# Tuning a nanobody against a Neisseriaceae monooxygenase family protein

The target is an antibiotic biosynthesis monooxygenase family protein from Neisseriaceae.

Target sequence: MQPVKIVAAIVIKPEYGQELFDVFQRLVLASRQEAGNLRYDLHQDIENPDRVVFFEIWRSQAAVDAHATTVHFQDFLKAIEGKTESLEIIQMHDISDNAIQ

Starting nanobody, numbered sequentially along the chain: QVQLVESGGGMVQPGGSLRLSCAASGFTSGYLLDSWVRRAPGKGPEWVSVIVGSGGSTSYADSVEGRFTISRDNAKNTLYLQMNSLKPEDTALYYCARASIYNNKFKIYWGQGTQVTVSS

This is the structural model for those sequences.
């Protein structure tokens, strides 16, 4: 079973920043409780405070699928509707001997 | 030009059934999930059901679990919602939604909605 790594980058419309930061924190906490989650970390771009990046590691594609069906992921989708400039999602696998930490 | 078109809404008595359809067209690459979302009078949106893009994994709001079934026919690019044992509180405008990725850009696409009314 091959782990799936995800980078998700979101640029927030500035007027929703405080609201969406709270949404993202709740998403992180809930996603870390999923049995299939190995990492779910939120980062802010040093030069653009309206840009955040999630780094995620999941045990398998089935774990990613389960994540997409959770109430906390559905709540996240509802909360960001119309409030972001962009959202990019890149699913990746290792091509080097990458550290987990 | 991507498009989602709902159909199958209407009026039905309590205890009745309806099947909603959502025809998807113009999508060129993979998507994360399809969903049915409803807006009841005086309420905000409720995610009723979700099916992931890989097929197989589904979820339902507690209020509809056991009564509603989401499915997808990939050959026809059509999403379905089978609604059984309908109740007056199921009255709402029902939208289909697709969360899609194209060139690493995530977007949610919405249909125009189809009305479901459950009353005597």
């Amino acid at each position: 079973m091959q782990p799936v790594k995800i980078v998700a980058a979101i640029v927030i419309k500035p007027e929703y920043g405080q609201e969406l930061f709270d949404v993202f924190q709740r998403l992180v906490l809930a996603s870390r409780q999923e049995a299939g989650n190995l990492r779910y970390d939120l980062h802010q771009d040093i030069e653009n405070p309206d840009r955040v990046v999630f780094f995620e590691i999941w045990r398998s594609q089935a774990a990613v699928d389960a994540h997409a069906t959770t109430v906390h992921f559905q709540d996240f989708l509802k909360a960001i509707e119309g409030k972001t400039e962009s959202l990019e999602i890149i699913q990746m696998h290792d091509i080097s001997d990458n550290a987990i930490q | 030009q991507v498009q989602l078109v709902e159909s199958g809404g209407g009026m039905v008595q309590p205890g009745g059934s309806l099947r909603l359809s959502c025809a998807a067209s113009g999508f060129t690459s993979g998507y994360l999930l399809d969903s049915w979302v409803r807006r009841a009078p005086g309420k905000g949106p409720e995610w009723v059901s979700v099916i992931v893009g890989s097929g197989g994994s589904t979820s339902y709001a507690d209020s509809v679990e056991g009564r509603f079934t989401i499915s997808r026919d990939n050959a026809k690019n059509t999403l379905y919602l089978q609604m059984n044992s309908l109740k007056p509180e199921d009255t709402a405008l029902y939208y289909c939604a697709r969360a899609s990725i194209y060139n690493n850009k995530f977007k949610i696409y919405w249909g125009q909605g189809t009305q479901v009314t459950v009353s005597s």

Every structure and outcome here is a computed prediction, and none comes from a laboratory measurement.

## Step 1

Q: The binder's Leu33, in CDR1, rests against target Ala68 and Phe73, while Ser57, in CDR2, grazes target Asp65 and Thr69. What do Leu33Trp and Ser57Gly do?

A: The modelled interaction gets weaker, and no reliable binding arrangement emerges. Tryptophan may be too bulky here, or glycine may loosen the loop. The starting design remains the reference, the best design so far.

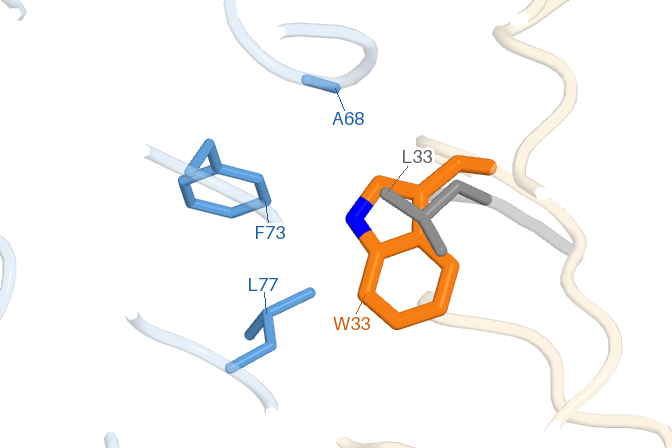
Leu33Trp, with the old side chain in gray, the new one in orange, and target Ala68, Phe73 and Leu77 in blue. These views use one predicted model apiece and draw its polar contacts as dashes; the description keeps to bonds found in a majority of the models.

## Step 2

Q: In CDR3, Asn104 forms a backbone hydrogen bond with target Ile89 and lies against target Ile90. What if Asn104Lys is paired with Leu33Arg, beside target Ala68 and Phe73?

A: The pair is predicted to be severely damaging, and its contacts are uncertain. Burying a long, charged arginine against nonpolar target residues is a plausible cause, although the lysine may contribute.

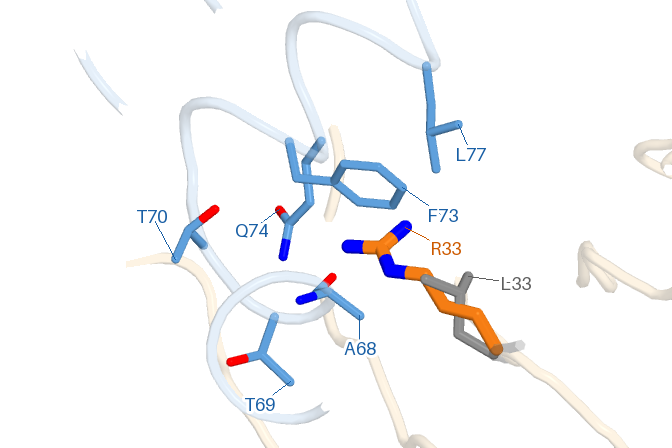
Leu33Arg overlaid on the reference pose, near target Ala68, Thr69, Phe73 and Gln74.

## Step 3

Q: Ser54, in CDR2, hydrogen-bonds to target Asp65. How does Ser54Lys fare together with Asn104Arg, next to target Ile89 and Ile90?

A: The combination is predicted to be neutral, so the reference stays. Arg104 keeps the backbone bond and packing of the asparagine, as might be expected of a bond that needs no particular side chain. Lys54 finds no lasting partner. Elsewhere, binder Val52 gains contact with target Ala68 and Thr69, while binder Lys105 stops packing against target Glu88, so gains and losses may cancel.

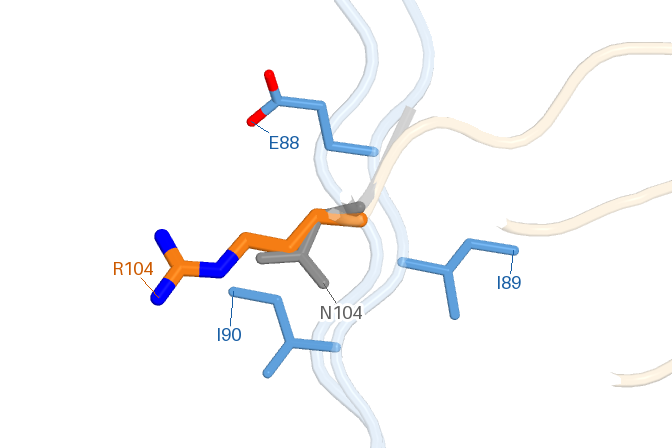
Asn104Arg beside target Glu88, Ile89 and Ile90.

## Step 4

Q: Phe106, in CDR3, contacts target Leu77, Leu87 and Ile89 and shares a backbone bond with that Leu87. What follows from Phe106Leu, with Asn104Leu by target Ile89 and Ile90, and Ser57Ala by target Asp65 and Thr69?

A: Predicted affinity increases, and all three substitutions enter the reference. Leu104 now makes the backbone bond to target Leu87 and lies against target Ser86 and Glu88. Leu106 meets target Leu77, Ile80 and Glu81, and Ala57 settles on target Asp65.

Binder Leu32 also reaches target Leu77, binder Ile101 reaches target Leu87, and binder Lys105 bonds to the backbone of target Glu85. Binder Leu33 leaves target Ala68, and framework Pro45 and Trp47 lose, respectively, a hydrogen bond and packing with target Lys78. CDR3 seems to find a better register along the target strand, though no single substitution can be credited.

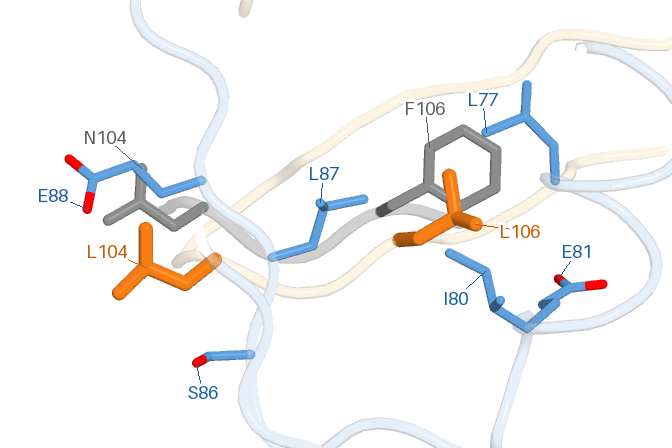
Phe106Leu and Asn104Leu, with the old binder overlaid on the new pose, near target Leu77, Ile80, Glu81, Ser86, Leu87 and Glu88.

## Step 5

Q: In CDR2, Val52 touches target Asp65 and Ala68, and Ala57 touches the same aspartate. What is the effect of introducing amides through Val52Asn and Ala57Gln?

A: The variant comes out far behind in the prediction and cannot be placed reliably. These positions probably lie close to the target helix, where polar groups could shed water without finding hydrogen-bond partners.

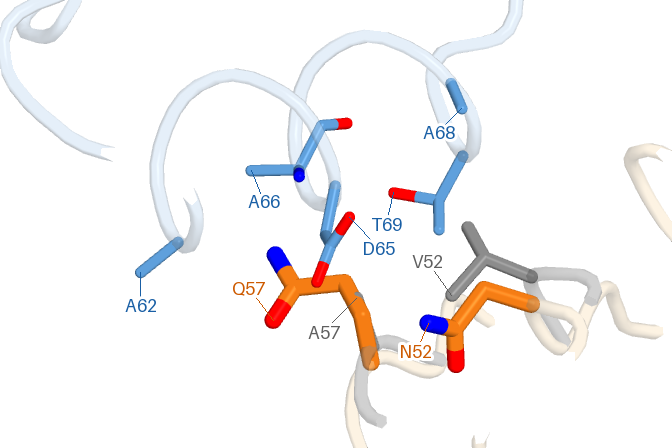
Ala57Gln and Val52Asn overlaid on the reference pose, near target Asp65, Ala68 and Thr69.

## Step 6

Q: In CDR3, Ile101 lies against target Leu87 and Ile89, while Ile108 meets target Glu81 through packing and a backbone hydrogen bond. Binder Ser54 now only brushes target Asp65. What about Ser54Ile, Ile101Val and Ile108Val?

A: Predicted affinity decreases sharply, leaving no dependable contacts to inspect. Each valine is a carbon smaller than isoleucine and may leave a gap, while Ile54 puts a nonpolar group near a target charge. Their effects cannot be separated.

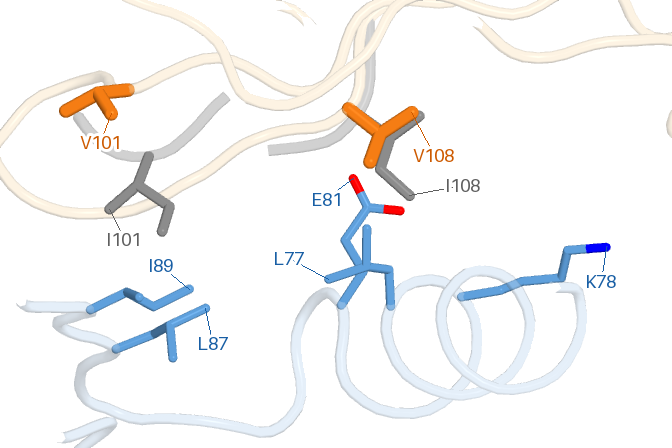
Ile108Val and Ile101Val overlaid on the reference pose, near target Leu77, Glu81, Leu87 and Ile89.

## Step 7

Q: Binder Val52 sits on target Asp65 and Ala68, Leu106 on target Leu77, Ile80 and Glu81, and Ile108 on that same glutamate. How do Val52Lys, Leu106Trp and Ile108Arg fare?

A: Together they are predicted to be strongly deleterious, with no settled pose. Although lysine and arginine can pair with acidic residues, enlarging all three side chains may disrupt the fit more than any charge attraction repays.

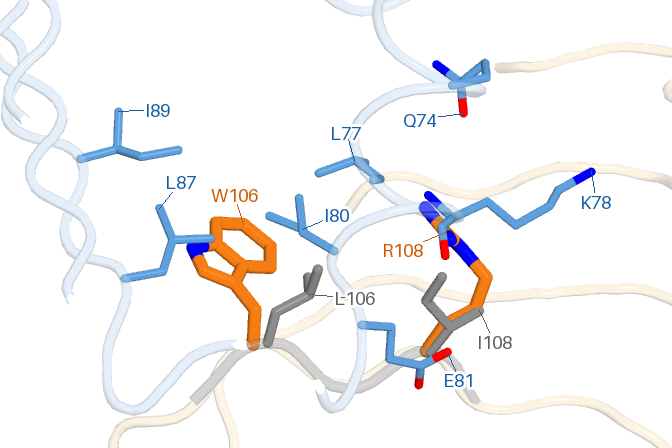
Leu106Trp and Ile108Arg overlaid on the reference pose, near target Leu77, Ile80, Glu81 and Leu87.

## Step 8

Q: Binder Leu104 spans target Ser86 to Glu88, and binder Ile108 leans on target Glu81. What happens with the nonpolar exchanges Leu104Phe and Ile108Val?

A: The modelled interaction gets much weaker, and its geometry is unclear. Ile108Val also appeared in step 6, making it a suspect, but a rigid ring at position 104 could equally fit the strand poorly.

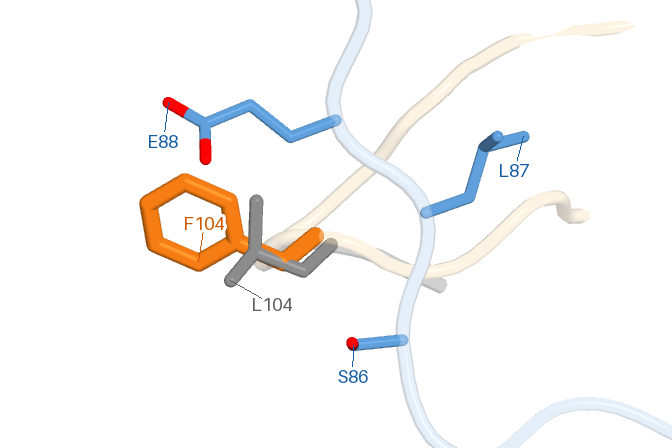
Leu104Phe beside target Ser86, Leu87 and Glu88.

## Step 9

Q: Binder Leu33 now contacts target Phe73 and Gln74, whereas Gly56, in CDR2, has no consistent partner. What do Leu33Ser and Gly56Asn bring?

A: They are predicted to be beneficial, and both join the reference. Ser33 hydrogen-bonds to target Gln74, while Asn56 only skims target Asp65. The new bond is the likelier explanation, though it is not tested alone. A preference for a small residue at position 33 would also fit the tryptophan and arginine results.

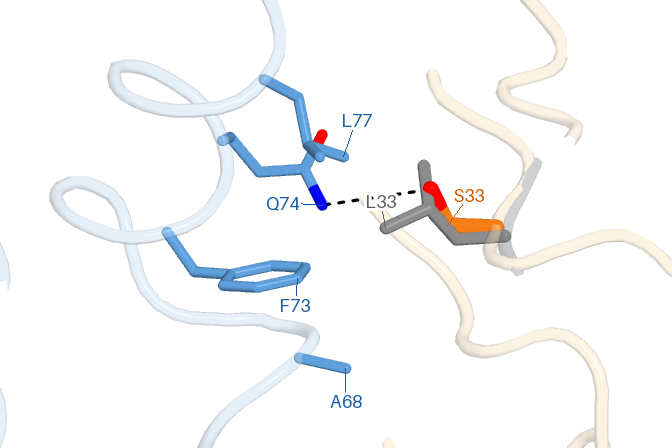
Leu33Ser among target Ala68, Phe73, Gln74 and Leu77.

## Step 10

Q: Binder Ala57 abuts target Asp65, and binder Ile108 contacts target Leu77 and Glu81. What comes of adding positive charges through Ala57Lys and Ile108Lys?

A: Predicted affinity falls steeply, and no trustworthy pose remains. A nearby carboxylate does not guarantee a salt bridge, and these positions seem to depend more on close packing than on charge.

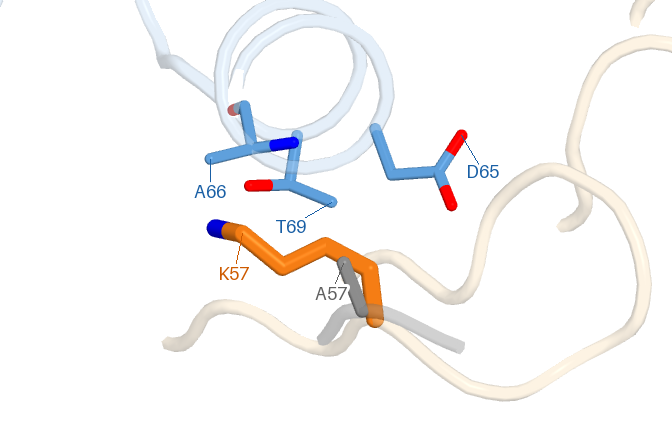
Ala57Lys overlaid on the reference pose, near target Asp65, Ala66 and Thr69.

## Step 11

Q: Ser59, in CDR2, touches target Thr69 and hydrogen-bonds to its backbone. Binder Leu106 rests on target Leu77, Ile80 and Glu81. What about Ser59His with the reversion Leu106Phe?

A: This design comes out ahead in the prediction and becomes the reference. His59 gives up the hydrogen bond but covers target Thr69 and Val71. Phe106 keeps the leucine's partners and adds target Leu87, and binder Leu32 gains target Ile89.

Binder Leu104, Lys105 and Ile108 lose packing with target Ser86, Glu85 and Leu77, respectively, but the broader rings may more than compensate. The result also cautions against crediting Phe106Leu for the gain in step 4.

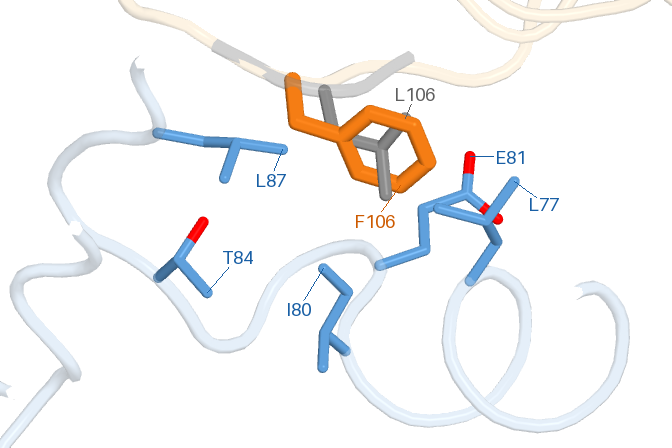
Leu106Phe among target Leu77, Ile80, Glu81, Thr84 and Leu87.

## Step 12

Q: Binder Asn56 lightly touches target Asp65, while binder Leu104 pairs backbones with target Leu87 and lies on target Glu88. How do Asn56Asp and Leu104Gly affect things?

A: They are predicted to be highly damaging, and the binder's placement becomes uncertain. Asp56 may repel target Asp65. Glycine can still form backbone bonds, but it removes side-chain packing and may make CDR3 too flexible.

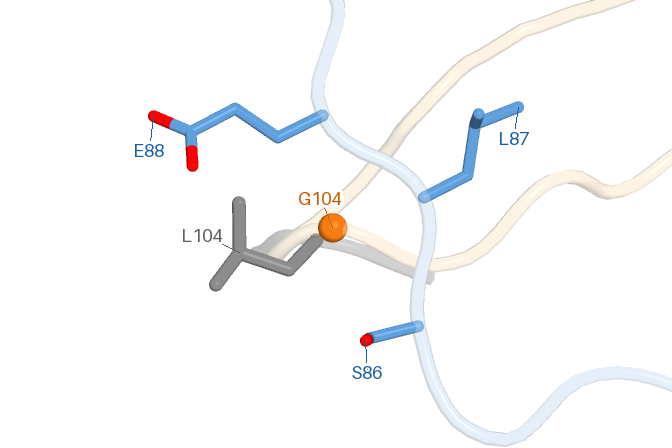
Leu104Gly overlaid on the reference pose, beside target Ser86, Leu87 and Glu88.

## Step 13

Q: In CDR2, Val50 fits against target Thr69 and Gln74, and Ala57 against target Asp65. What results from Val50Glu and Ala57Arg?

A: The modelled interaction gets far weaker, without a credible arrangement. Glu50 may bury an unpaired charge. Arginine joins glutamine and lysine as long residues at position 57 in losing designs, suggesting limited room, although each came with another substitution.

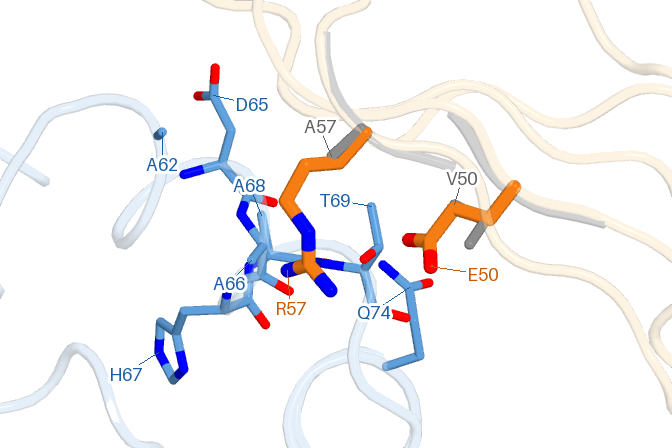
Ala57Arg and Val50Glu overlaid on the reference pose, near target Asp65, Thr69 and Gln74.

## Step 14

Q: Binder His59 covers target Thr69 and Val71. What if His59Glu accompanies Asn56Asp, at the fringe of target Asp65?

A: A large drop in predicted affinity follows, with contacts unresolved. As in step 12, Asp56 may be repelled by the target's aspartate, and Glu59 would add negative charge while removing the ring's packing.

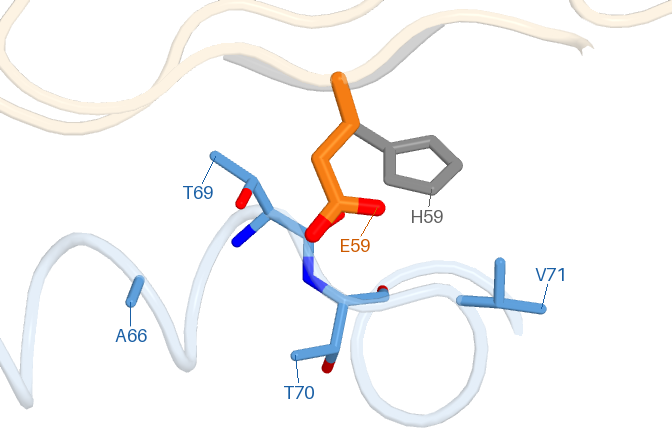
His59Glu overlaid on the reference pose, near target Ala66, Thr69, Thr70 and Val71.

## Step 15

Q: In CDR1, Leu32 bridges target Leu77 and Ile89, and Ser35 just reaches target Gln74. How do Leu32Thr and Ser35Gly compare?

A: They finish far behind in the prediction, with no clear binding mode. The shorter, more polar threonine probably cannot span the nonpolar surface between helix and strand. Glycine might also unsettle the nanobody's own structure.

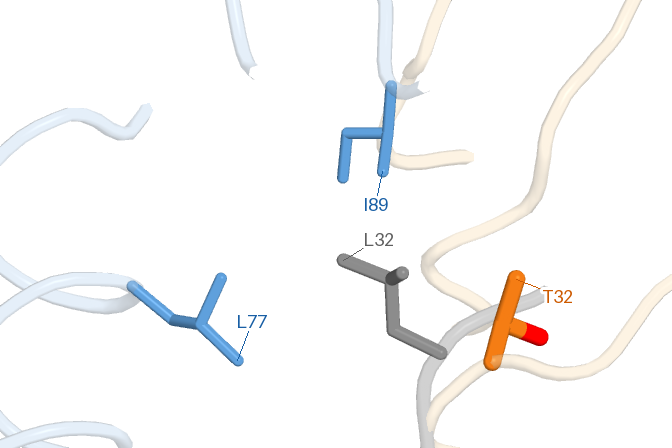
Leu32Thr beside target Leu77 and Ile89.

## Step 16

Q: Binder His59 rests on target Thr69 and Val71, and Lys105, in CDR3, hydrogen-bonds to the backbone of target Glu85. What do His59Asn and Lys105His change?

A: The pair is predicted to be tolerated without a clear gain, so the reference stands. Asn59 touches target Thr69 and bonds to its backbone, as serine did, while His105 makes no persistent contact. Either the lysine's bond matters little, or the asparagine offsets its loss.

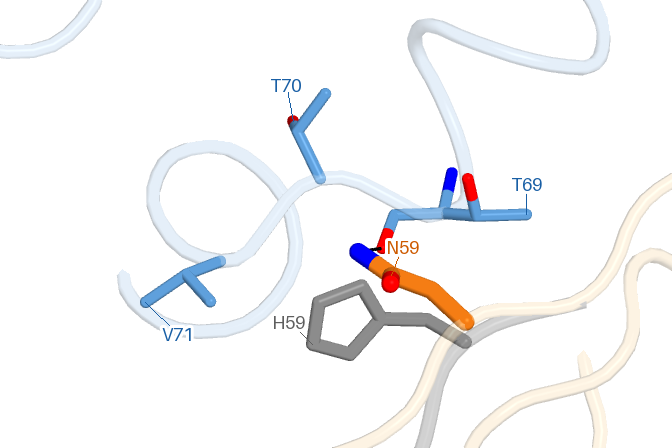
His59Asn beside target Thr69, Thr70 and Val71.

## What this target wants from a binder

The best design is that of step 11, which comes out far ahead of the start in the prediction and has a confidently modelled interface. It carries Leu33Ser, Gly56Asn, Ser57Ala, Ser59His and Asn104Leu.

Final sequence: QVQLVESGGGMVQPGGSLRLSCAASGFTSGYLSDSWVRRAPGKGPEWVSVIVGSGNATHYADSVEGRFTISRDNAKNTLYLQMNSLKPEDTALYYCARASIYNLKFKIYWGQGTQVTVSS

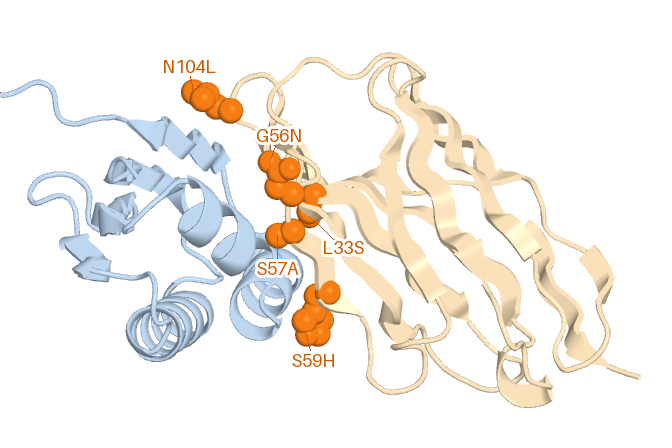
The final complex, with the target in pale blue, the binder in pale orange and side chains that differ from the start as orange spheres.

The predictions favor nonpolar cover for target Leu77, Ile80, Leu87 and Ile89, supplied by binder Leu32, Ile101 and Phe106. Alongside, binder Leu104 pairs its backbone with target Leu87, and binder Ile108 holds target Glu81.

Along target Asp65 to Gln74, they favor compact binder residues: a hydrogen-bonding serine at 33, valines at 50 and 52, and alanine at 57. Binder position 59 accepts a histidine ring or a neutral hydrogen-bond donor, and the bonds from Ser54 and Lys105 appear less essential.

Because substitutions always came in groups, individual preferences remain inferences. Still, the predictions argue against bulk at binder positions 33 and 57, acids at 50, 56 and 59, and trimming the nonpolar contacts. They also disfavor trading close packing for a long positive side chain merely because target Asp65 or Glu81 is near.